Interviewer: What surface does this nanobody cover on its target?

Designer: It covers a patch of helix, strand and loop on a Knr4/Smi1-like domain-containing protein from Lachnospiraceae. Acidic side chains lie alongside aromatic and aliphatic ones, with a glycine-containing loop nearby. All the structures and outcomes here are computed predictions, and none comes from an assay.

Interviewer: The target sequence is: MKEDIESKLSRFNKSTSEVLFHSEKYGDFDKYINEAISGEGFIGEDNYLLLWEKDEIEELNDAYETQEFLSDIILIGSDGGDMAYGINKNGDYIEVPFIGMDDSEVAVVAANFEELIMFVAKKD

The starting nanobody, our current lead, is: DVQLQASGGGSVQAGGSLRLSCVASQNVFSKGVSGWYRQVPGSQRERVALIYRTTTAYAGSVEGRFTISRDNAKNSIYLQMNNLKPEDSAVYYCRANYRSSYWGQGTQVTVSS

What does L50A, in the binder's CDR2, do?

Designer: That mutant is a far poorer predicted binder. In the current lead, L50 rests against the target's Y64 and I99. The mutant has no reliable bound structure, but alanine is probably too short to reach those hydrophobic partners.

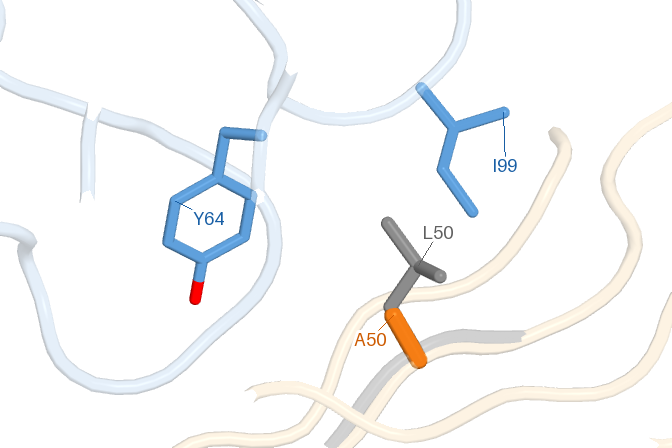
L50A, overlaid on the earlier pose near target Y64 and I99, with the old side chain gray, the new one orange and target residues blue. Each close-up shows one of several predicted models, with close polar atoms joined by dashes; the description keeps to bonds found in a majority of the models.

Interviewer: How about A57L, also in CDR2?

Designer: It is predicted to be strongly deleterious. The binder's A57 sets its methyl group against target F98 and I99, and with leucine the placement of the nanobody becomes uncertain. I infer that there is little room here, even for a hydrophobic side chain.

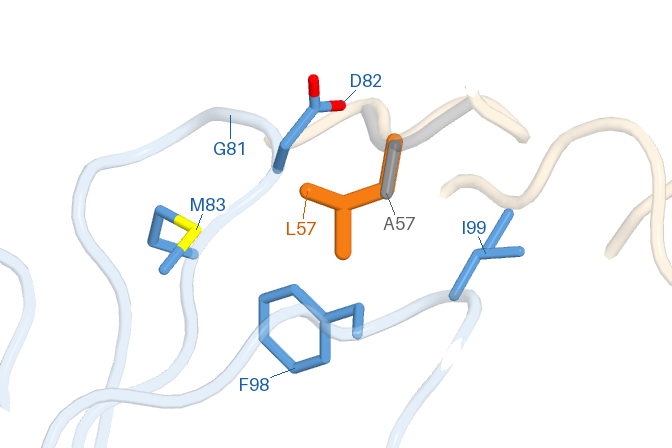
A57L, overlaid on the earlier pose near target D82, F98 and I99.

Interviewer: And Y52M, in the same loop?

Designer: This is expected to be a much weaker binder. Y52 hydrogen-bonds to target E56 and leans on target L60. Methionine keeps some hydrophobic bulk but has no hydroxyl, so the missing hydrogen bond is a plausible cause, though there is no trustworthy pose to check.

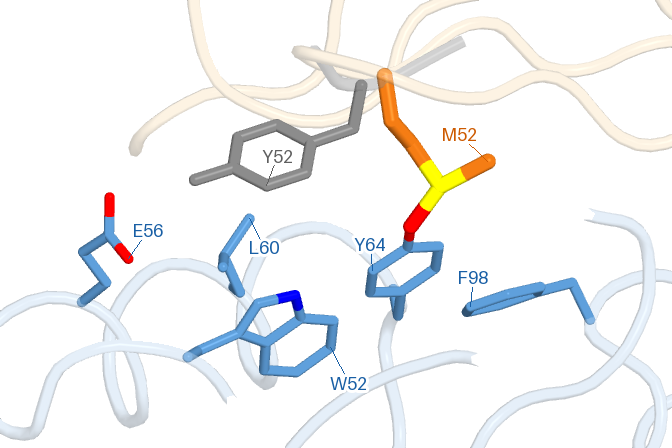
Y52M, with target E56, L60 and Y64.

Interviewer: What happens with L50Q?

Designer: It is a poorer predicted binder. Glutamine still meets target Y64 but loses leucine's contact with target I99. Its length seems to preserve part of the fit, while its polar amide is presumably less suited to this hydrophobic spot.

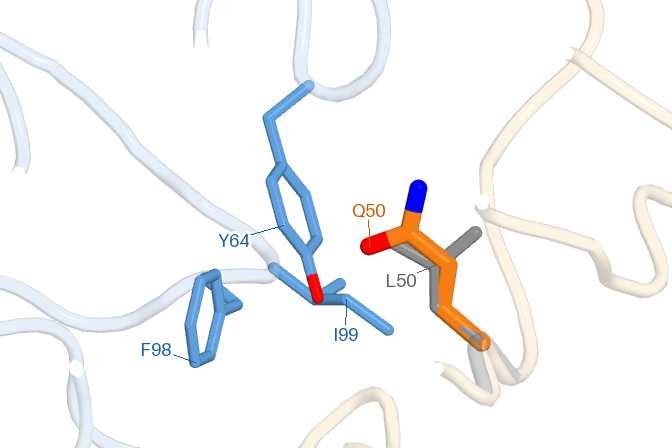
L50Q, with target Y64, F98 and I99.

Interviewer: What about removing a CDR2 charge with R53Q?

Designer: The substitution is predicted to be neutral. R53 only grazes target E56 in this design, and glutamine finds no lasting partner, so little is lost or gained. The arginine stays.

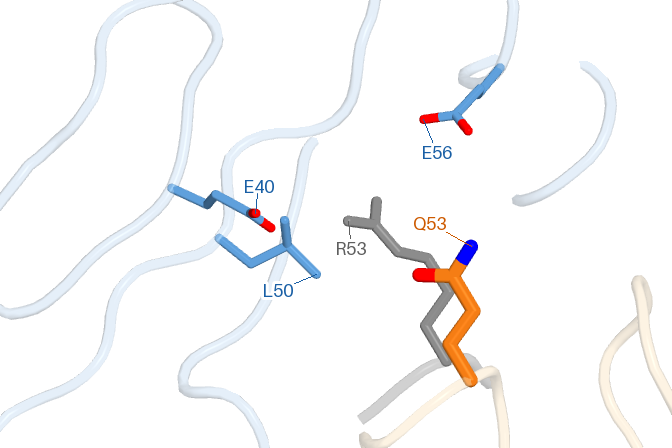
R53Q, with target E40, L50 and E56.

Interviewer: How does the binder take L50I?

Designer: It is expected to be a far weaker binder. Leucine's contacts with target Y64 and I99 give way to a complex that cannot be modelled with confidence. Isoleucine is the same size but branches closer to the backbone, which suggests that shape matters here as well as hydrophobicity.

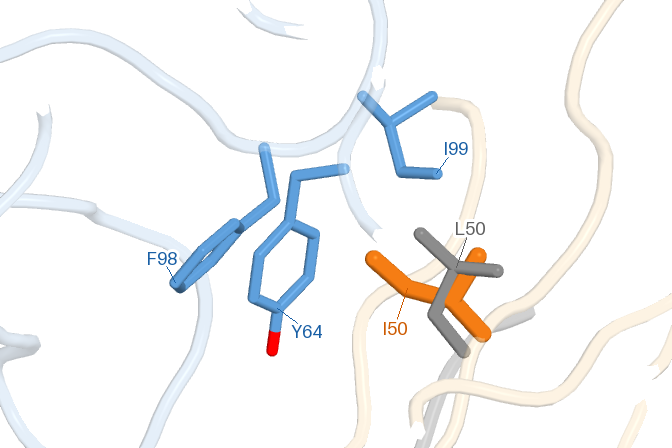
L50I, with target Y64, F98 and I99.

Interviewer: What does Y58I do in CDR2?

Designer: It gives a better predicted binder and becomes the current lead. Both residues hydrogen-bond to target D82 through their own backbone, so the contacts don't explain the gain. Isoleucine favors extended backbone conformations and might help hold this segment in place.

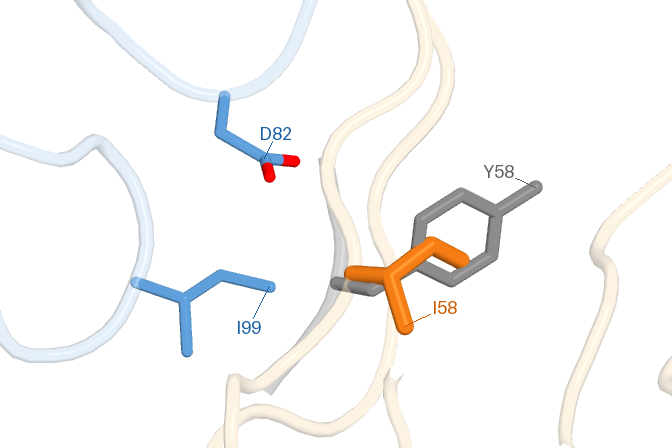
Y58I, with target D82 and I99.

Interviewer: On that background, what about N97D in CDR3?

Designer: That is predicted to be deleterious. N97 touches target A63 and hydrogen-bonds to its backbone, whereas aspartate keeps only the touch. Its side chain cannot donate that bond, and it brings a negative charge toward an acidic helix, which may be the greater problem.

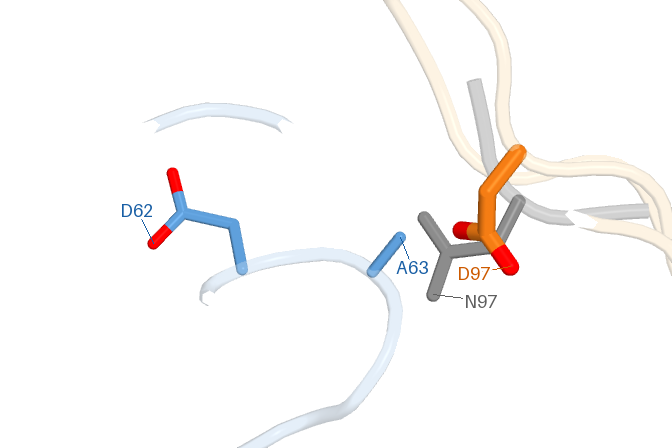
N97D, with target D62 and A63.

Interviewer: And I58N?

Designer: The mutant is a much poorer predicted binder. The backbone bond to target D82 survives, and binder T55 even recovers a hydrogen bond to target S78 that the starting design has and the current lead lacks. The contacts therefore don't account for the drop. Asparagine may support the local fold less well.

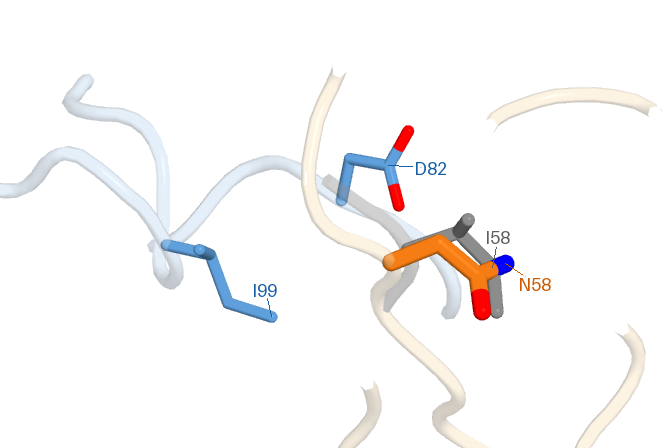
I58N, with target D82 and I99.

Interviewer: How does A57Y fare?

Designer: It is expected to be a much weaker binder. A large ring replaces the methyl that sits against target F98 and I99, and no dependable pose emerges. Together with A57L, this points to a tight space that suits a small residue.

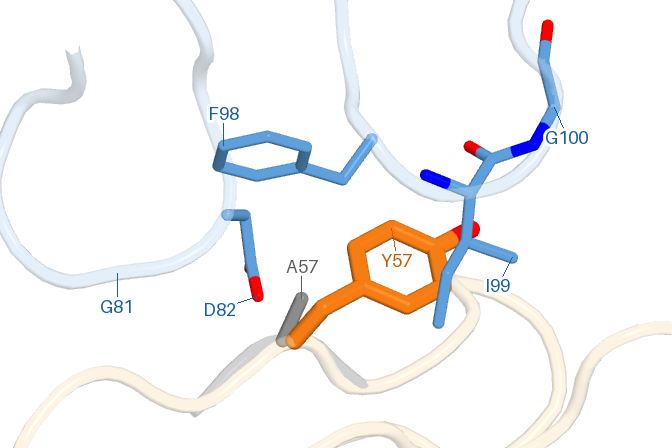
A57Y, overlaid on the earlier pose near target D82, F98 and I99.

Interviewer: What about I58S?

Designer: Serine is predicted to be strongly deleterious. Again the backbone bond to target D82 remains, so that bond cannot distinguish these mutants. With both small polar replacements well behind isoleucine, I suspect this position benefits from hydrophobic bulk.

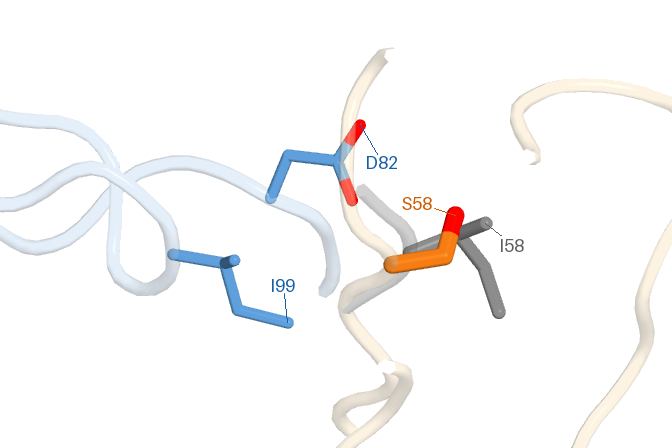
I58S, with target D82 and I99.

Interviewer: What comes of T55V, in CDR2?

Designer: It is predicted to be neutral, so threonine stays. Valine has nearly the same shape and lies against target G80 and G81 just as threonine does, suggesting that the hydroxyl is dispensable. Elsewhere, binder Y37 gains a hydrogen bond to target E65, and binder R95 takes over from N97 in bonding to the backbone of target A63.

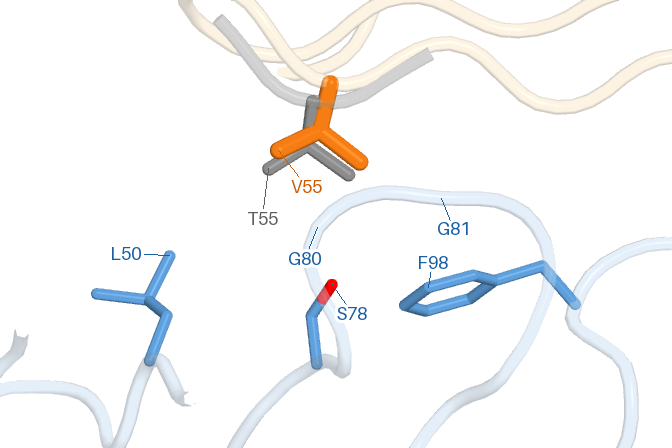
T55V, with target S78, G80 and G81.

Interviewer: And T55S?

Designer: This is expected to be a stronger binder, and T55S joins Y58I in the current lead. Serine keeps the contact with target G80 and gives up G81, while neighboring binder T56 gains a backbone-to-backbone hydrogen bond with G80. Glycines leave the target's main chain exposed, so removing a methyl may let the two backbones fit together more comfortably.

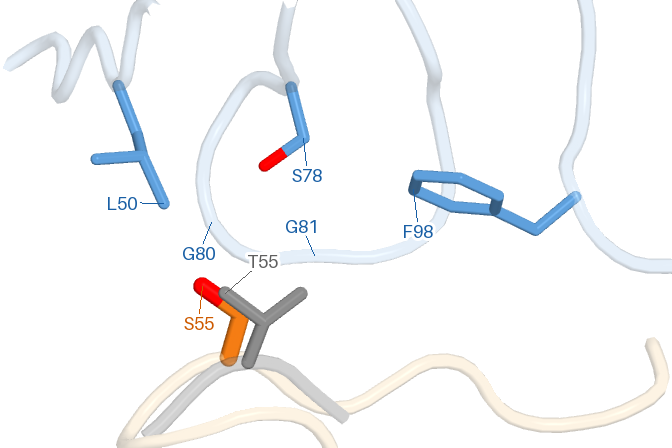
T55S, with target S78, G80 and G81.

Interviewer: What does Y52D do to that design?

Designer: It is an equally good predicted binder, and the current lead is unchanged. Tyrosine's contacts with target E56 and L60 are replaced by packing and a hydrogen bond with target Y64. Binder R53 switches its salt bridge from target E40 to E56, and binder R47 picks up target F69. The binder also loses T56's bond to G80 and N97's packing against A63. These trades appear to cancel.

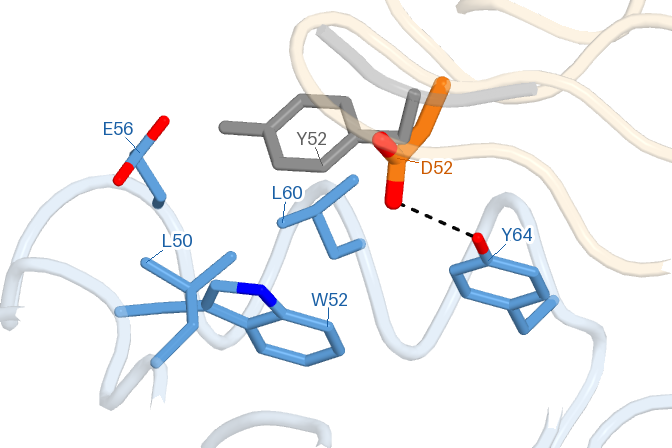
Y52D, with target E56, L60 and Y64.

Interviewer: How about R53P?

Designer: It is predicted to be highly deleterious. In the current lead R53 forms a salt bridge with target E40, and the mutant cannot be placed reliably. Losing the charge may contribute, but glutamine is tolerated in the starting design, so proline's restriction of the CDR2 backbone is a likely culprit.

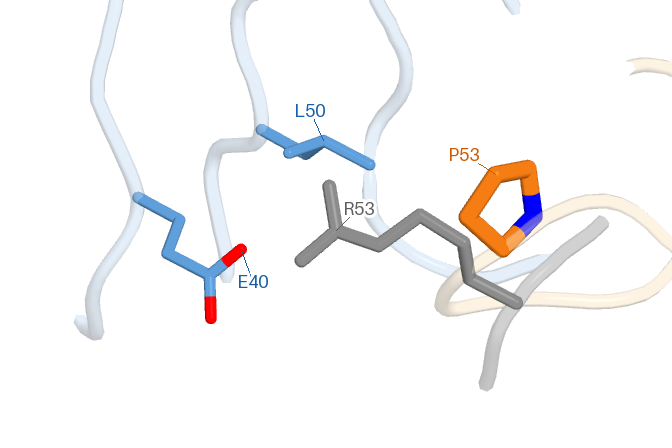
R53P, with target E40 and L50.

Interviewer: And Y52I?

Designer: That is a far poorer predicted binder. No convincing arrangement replaces tyrosine's contacts with target E56 and L60. Tyrosine and aspartate both hydrogen-bond to the target, while isoleucine and methionine are poorly equipped to, so a polar group seems to matter more here than bulk.

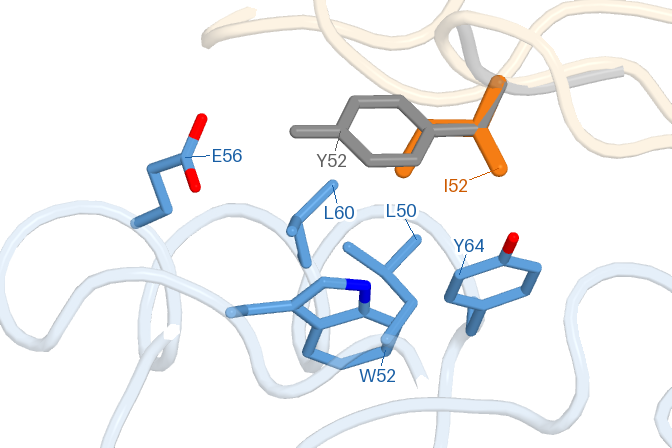
Y52I, with target E56, L60 and Y64.

Interviewer: What happens with T54P, in CDR2?

Designer: The result is expected to be a much weaker binder. T54 merely brushes target G80, proline has no stable contact, and binder R53 gains a salt bridge to target E56. None of that explains so large a loss. Proline removes a backbone NH and limits the shapes a loop can adopt, so the damage may lie within CDR2 itself.

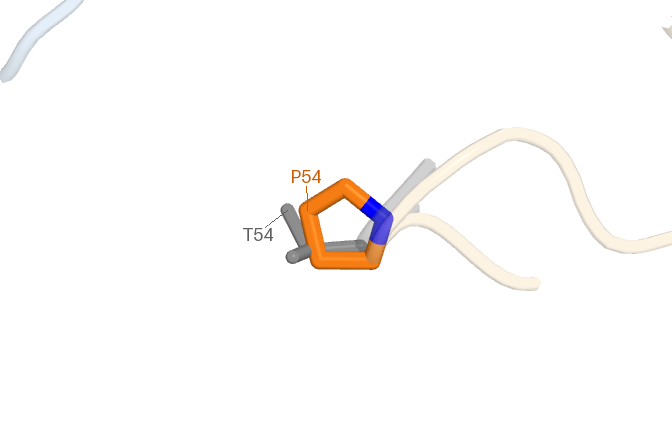
T54P, with no target residue near enough to be drawn.

Interviewer: Back in CDR3, what about N97H?

Designer: It is predicted to be beneficial and is carried into the current lead. Histidine gives up asparagine's hydrogen bond to the backbone of target A63 but lies against both D62 and A63, while binder R95 now bonds to that backbone. The same handover occurs in the neutral T55V mutant, so the gain may come from the ring covering more of the helix, without aspartate's negative charge.

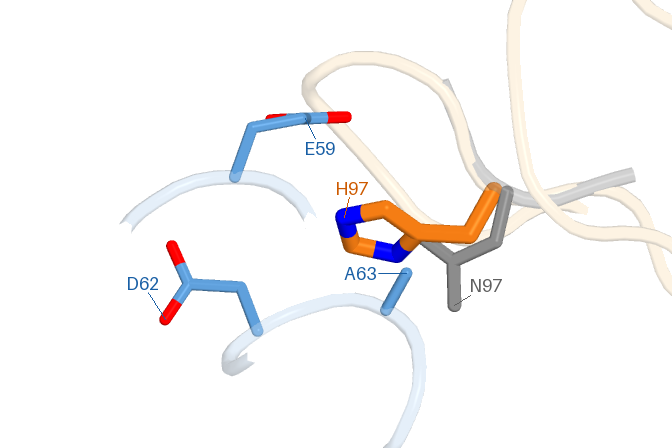
N97H, with target E59, D62 and A63.

Interviewer: What does T56H do in CDR2?

Designer: It is predicted to be neutral and is not kept. In the current lead, T56 has only glancing contact with target G80, G81 and D82. Histidine restores the backbone-to-backbone hydrogen bond with G80, but that bond is apparently not enough to improve the design.

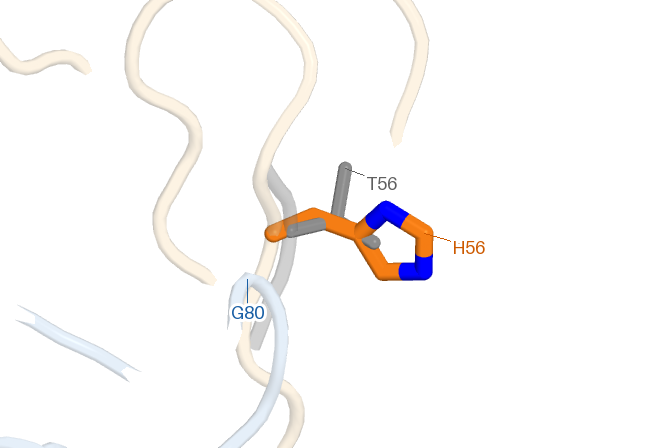
T56H, with target G80.

Interviewer: Which design comes out best overall?

Designer: Y58I+T55S+N97H, which is a far better predicted binder than the starting nanobody and has a confidently modelled interface. Its sequence is: DVQLQASGGGSVQAGGSLRLSCVASQNVFSKGVSGWYRQVPGSQRERVALIYRTSTAIAGSVEGRFTISRDNAKNSIYLQMNNLKPEDSAVYYCRAHYRSSYWGQGTQVTVSS

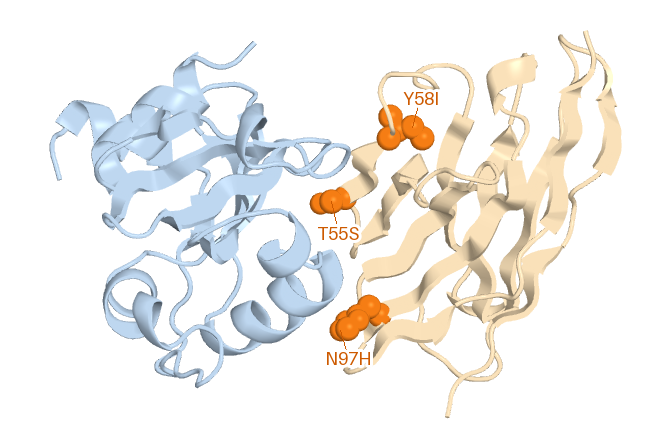
The whole final complex, with the target pale blue, the binder pale orange and the side chains of Y58I+T55S+N97H as orange spheres.

Interviewer: So what does this target want from a binder?

Designer: The predictions favor a closely fitted hydrophobic center. Binder V33 covers target A63 and Y64, binder L50 also meets Y64, and binder A57 sits against target F98 and I99. Position 50 does best with leucine's particular shape, and position 57 with a small side chain.

Around that center, they favor a hydrogen-bonding residue at binder position 52, serine at 55 against the target's glycine loop, and histidine at 97 along the helix. Isoleucine is the best of the residues tried at 58, whose backbone bonds to target D82. Arginines complement the acidic surface: the binder's framework R47 and CDR3 R95 pair with target E65, and its R53 with target E40. V33, R47 and R95 are never substituted, so their importance rests on modelled contacts alone.

The predictions argue against shortening or rebranching binder position 50 or making it polar, adding bulk at 57, using a purely hydrophobic residue at 52, putting small polar residues at 58, or placing a negative charge at 97. They also disfavor proline at 53 and 54, where the shape of the loop seems to matter even when a residue hardly reaches the target.